A lysine in a basic loop of human myosin phosphatase Rho-interacting protein (MPRIP) sat at the centre of this site, contacted by both chains of an antibody Fv.

The target sequence: KPIYGGWLLLAPDGTDFDNPVHRSRKWQRRFFILYEHGLLRYALDEMPTTLPQGTINMNQCTDVVDGEGRTGQKFSLCILTPEKEHFIRAETKEIVSGWLEMLMVYPR

The starting Fv: VH: EVQLVESGGGLVQPGRSLRLSCAASGFTFSSYAMHWVRQAPGKGLEWVSTISGSGSTTYYADSVEGRFTISRDNAKNSLYLQMNSLRAEDTAVYYCAKDYPYDDGYFDSWGQGTLVTVSS VL: DIQMTQSPSSLSASVGDRVTITCRASQSIWSHLAWYQQKPGKAPKLLIYAASTLQSGVPSRFSGSGSGTDFTLTISSLQPEDVATYYCQQYDYWPLTFGQGTKVEIK

All structures and binding outcomes here were computed, and nothing was measured in an assay. Numbering runs sequentially along each chain rather than by an antibody scheme. Binder residues carry VH or VL, and the rest belong to MPRIP.

That lysine, K26, met VH D103, VL D92 and VL W94. Elsewhere, CDR-H3 reached W7, R29, R30 and L44, while CDR-H2 touched E91. Each candidate made one substitution in the current lead, initially this Fv.

The first candidate was VH D104→N in CDR-H3, where the aspartate formed a salt bridge with R30. Introduced into this binder, it was a predicted setback for binding. The asparagine made a backbone hydrogen bond to K26 and lay against R29. VH S52 and VH S54 gained contacts with E91, but VH P101 left L44 and VH D103 left R29. The neutral amide probably could not make up for the lost charge pair.

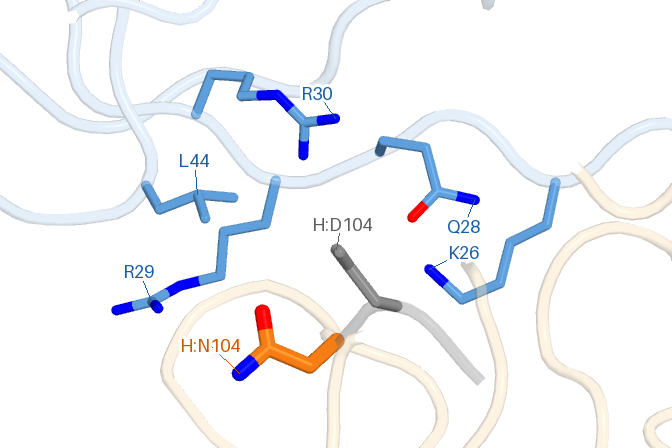
VH D104→N, with the old side chain in gray, the new one in orange, and target K26, Q28, R29, R30 and L44 in blue. These views use one predicted model apiece and draw its polar contacts as dashes; the text counts only contacts that most of the models share.

VH D104→W replaced the same partner of R30 with a large aromatic. In the computational screen, it was predicted to weaken binding greatly. The model could not settle on a reliable pose, so lost charge and added bulk were only plausible explanations.

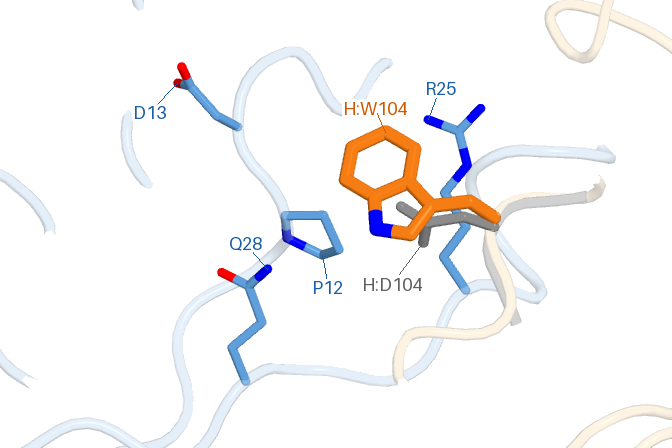
VH D104→W, with the old binder overlaid on the new pose, near target P12, D13, R25 and Q28.

Next door, VH G105→D changed a glycine that only grazed K26. My read from the prediction: probably a large loss in affinity. No trustworthy complex emerged. Glycine fits tight spaces and allows unusual backbone angles, and CDR-H3 may have needed either property.

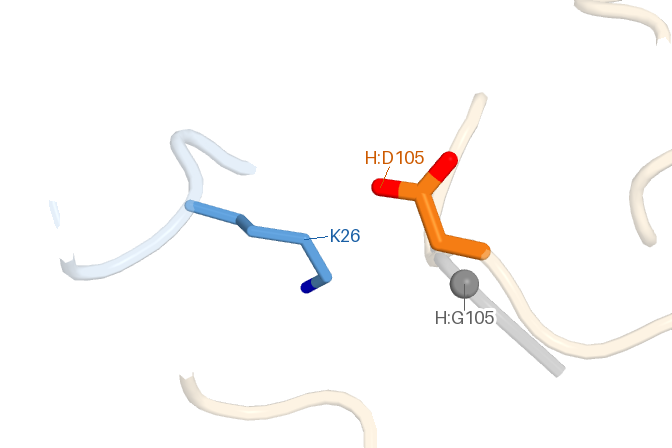
VH G105→D beside target K26.

VH D104→E lengthened the acid that paired with R30 by one methylene. In this binder, it was a large improvement in modelled binding, and it became the current lead. Glutamate formed a salt bridge with the same arginine, so the contacts alone did not explain the gain. Its extra reach may have allowed a less strained pairing.

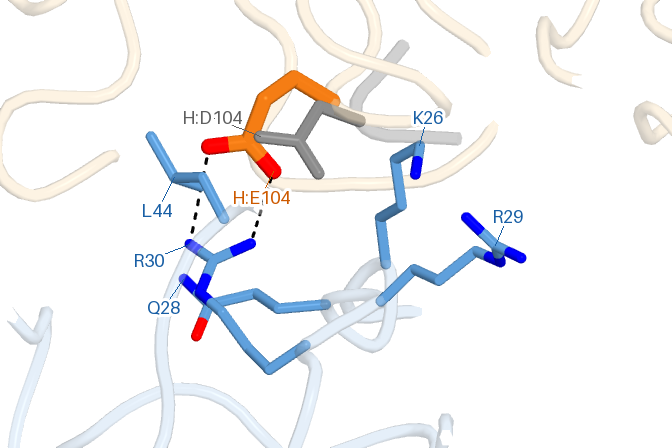
VH D104→E among target K26, Q28, R29, R30 and L44.

In CDR-H2, VH S56→R replaced a serine that hydrogen-bonded to E91 in the current lead. The screen predicted weaker binding. The arginine did form a salt bridge with E91 and rested against T92, but an exposed ion pair may not have repaid the cost of desolvating and ordering such a flexible side chain.

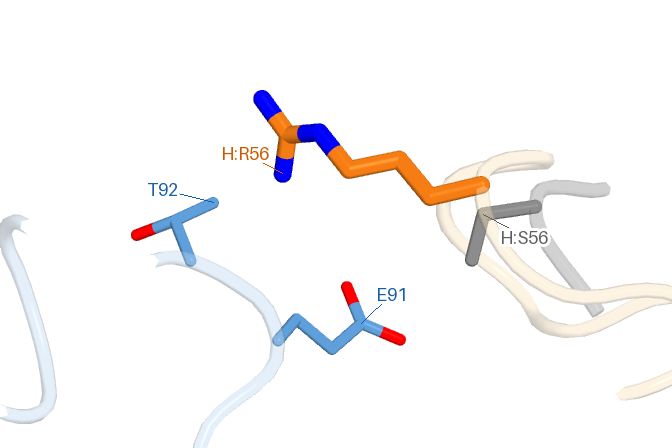
VH S56→R with target E91 and T92.

VH S56→Q swapped that serine, and its hydroxyl bond to E91, for a longer neutral amide. My read on the computed result: probably no real difference, so the current lead stayed. Glutamine only brushed E91, and VL W30 in CDR-L1 shifted from R25 to D13. The serine's hydrogen bond apparently counted for little.

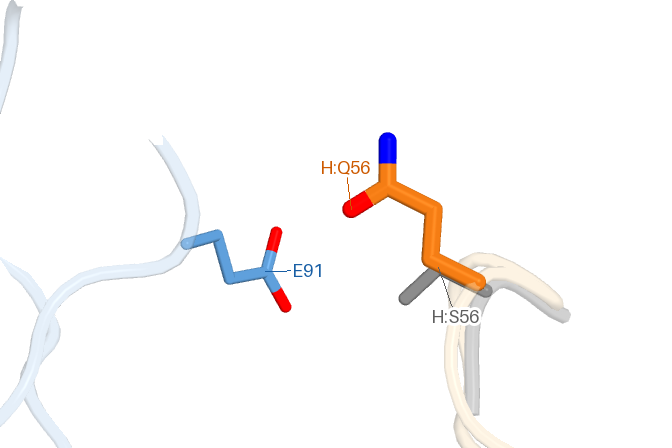
VH S56→Q beside target E91.

VH S56→L put a hydrophobic side chain in place of the same hydrogen bond to E91. This was an improvement for predicted binding and was carried forward. Leucine leaned against E91, while VH S52 and VH T57 gained hydrogen bonds to E91 and VH Y59 gained one to R89. A glutamate has a nonpolar stem, and covering it may have seated the loop so that the neighbours could reach their partners.

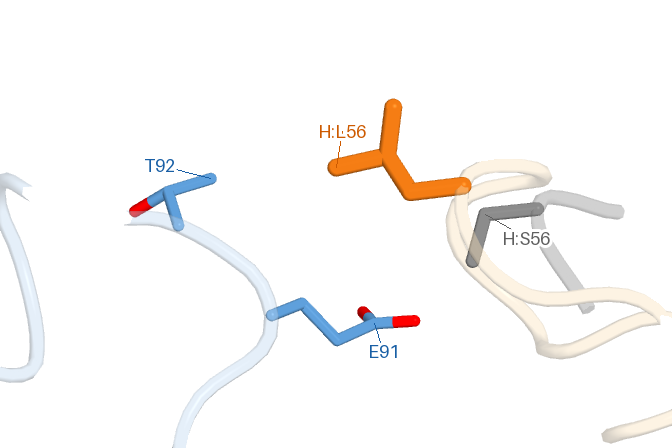
VH S56→L with target E91 and T92.

VH T57→D, also in CDR-H2, changed the threonine now hydrogen-bonded to E91. It was predicted to leave binding about unchanged and was not kept. Aspartate made a salt bridge with R89 but sat close to the negative E91, and VH S52 lost its bond to E91. The gain and the costs seemed to cancel.

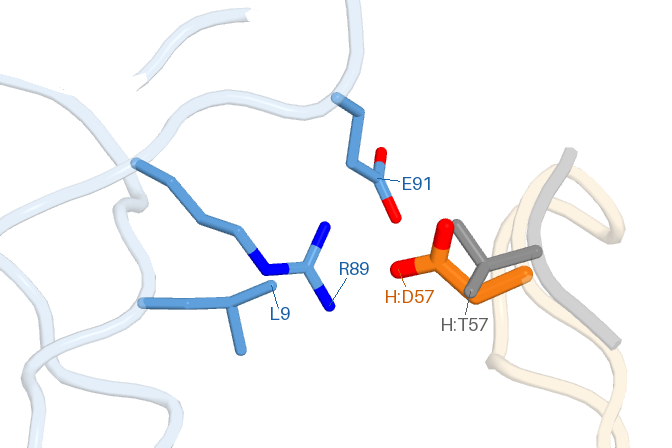
VH T57→D near target L9, R89 and E91.

VH T57→H exchanged the same threonine, with its bond to E91, for an imidazole ring. Going by the model, this was probably a large loss in affinity. Histidine hardly reached E91, the bonds from VH S52 to E91 and VH Y59 to R89 disappeared, and VL W30 moved from R25 to D13. The ring likely disturbed the polar network without contributing a good contact of its own.

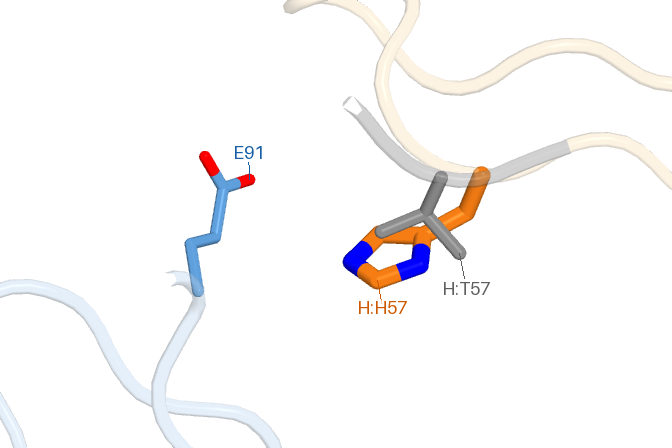
VH T57→H beside target E91.

Back in CDR-H3, VH E104→M replaced the glutamate bridging to R30 with an uncharged side chain of similar length. Introduced into the current lead, it was a major setback for computed binding. There was no dependable pose to inspect, but alongside the asparagine and tryptophan results, it suggested that this position needed negative charge.

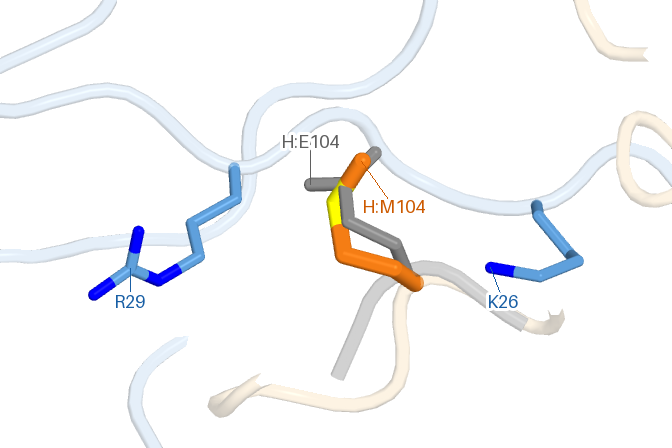
VH E104→M, with the old binder overlaid on the new pose, near target K26 and R29.

In CDR-L3, VL Y93→D substituted an acid for a tyrosine then lying against V21, H22 and R25. The screen predicted much weaker binding and could not place the Fv with confidence. An acid might look attractive near R25, but aspartate probably could not replace the ring's broad contact with this loop.

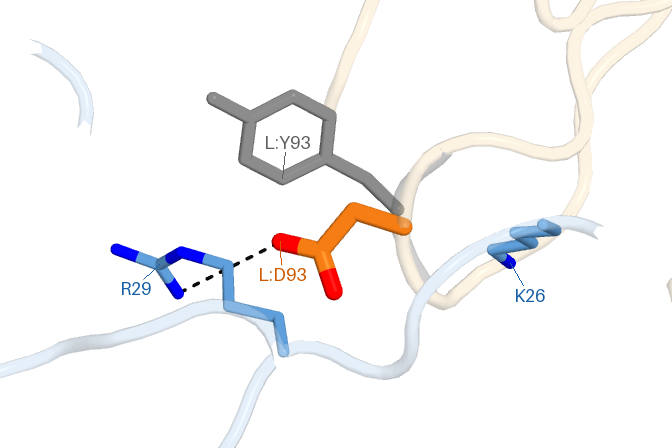
VL Y93→D, with the old binder overlaid on the new pose, near target K26 and R29.

VH T57→E replaced the threonine hydrogen-bonded to E91 with the longer of the two acids. My read from the prediction: probably a gain in affinity, and this candidate became the current lead. Like aspartate, glutamate paired with R89 while sitting near E91. This time VH Y59 lost its bond to R89. The longer side chain may have struck a better balance between attraction and repulsion, though the similar contacts left that uncertain.

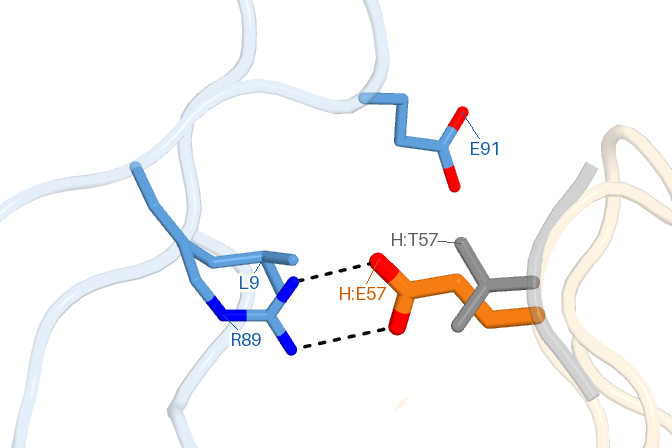
VH T57→E near target L9, R89 and E91.

VH D103→W changed the CDR-H3 aspartate that held K26 by a salt bridge and a backbone hydrogen bond, and also touched R29. In this binder, it was a severe setback for predicted binding. No convincing pose resulted. Losing the charge pair, crowding the loop, or both could have been responsible.

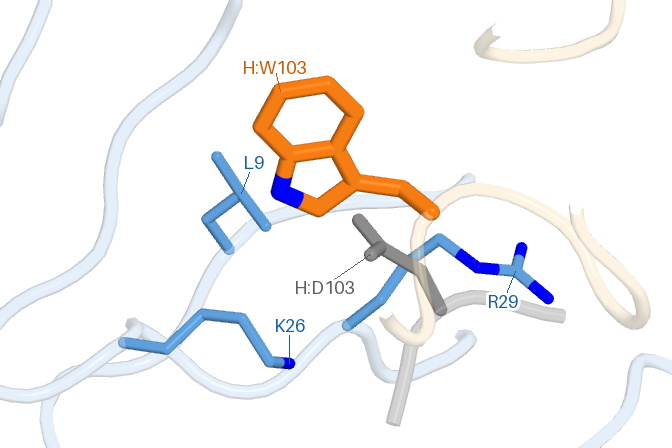
VH D103→W with target L9, K26 and R29.

VH Y102→I put a branched aliphatic residue where a CDR-H3 tyrosine rested against W7 and D45. Binding was predicted to stay about the same, and the tyrosine was retained. Isoleucine kept the W7 contact but not the one with D45. VH Y59 regained its bond to R89, and VL W30 traded R25 for D13 and G14. Hydrophobic contact with W7 may have been enough here.

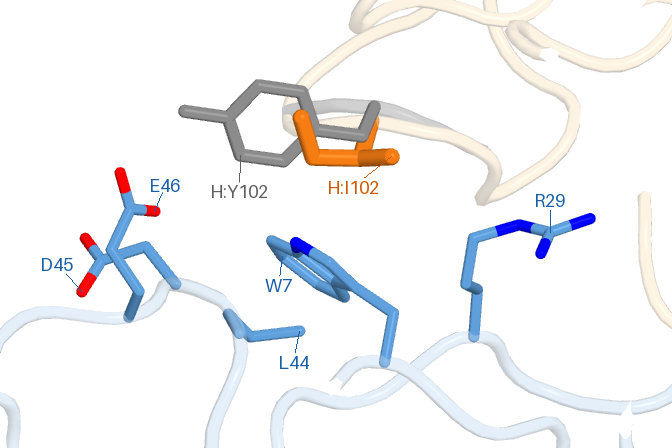
VH Y102→I among target W7, R29, L44, D45 and E46.

The best design overall combined VH S56→L, VH T57→E and VH D104→E, and was predicted to bind far better than the starting Fv.

Its sequence: VH: EVQLVESGGGLVQPGRSLRLSCAASGFTFSSYAMHWVRQAPGKGLEWVSTISGSGLETYYADSVEGRFTISRDNAKNSLYLQMNSLRAEDTAVYYCAKDYPYDEGYFDSWGQGTLVTVSS VL: DIQMTQSPSSLSASVGDRVTITCRASQSIWSHLAWYQQKPGKAPKLLIYAASTLQSGVPSRFSGSGSGTDFTLTISSLQPEDVATYYCQQYDYWPLTFGQGTKVEIK

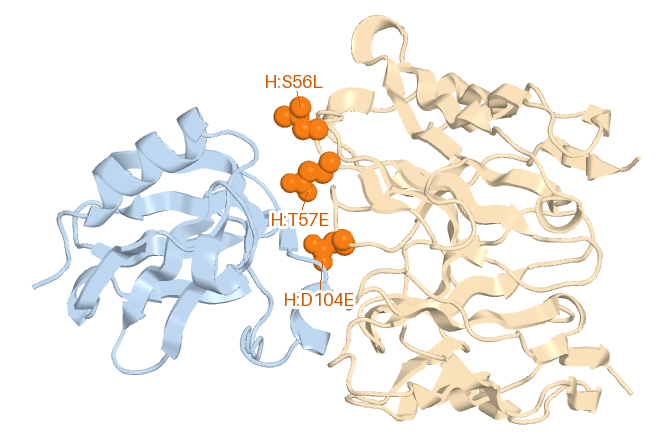
The final complex, with MPRIP in pale blue, the Fv in pale orange, and the side chains that differ from the start as orange spheres.

Taken together, the predictions favored well-placed acids facing MPRIP's basic residues: aspartate at VH 103 for K26, glutamate at VH 104 for R30, and glutamate at VH 57 for R89. At the latter two positions, the longer acid outperformed the shorter. VL D92 paired with R25 and VL W94 lay against K26, though neither was varied.

They also favored leucine at VH 56 against E91, tyrosine at VL 93 against the loop from V21 to R25, and glycine at VH 105, while VH 102 accepted either tyrosine or isoleucine against W7. The choices to avoid were uncharged residues at VH 104, tryptophan at VH 103, aspartate at VH 105 or VL 93, histidine at VH 57, and arginine at VH 56, despite its salt bridge.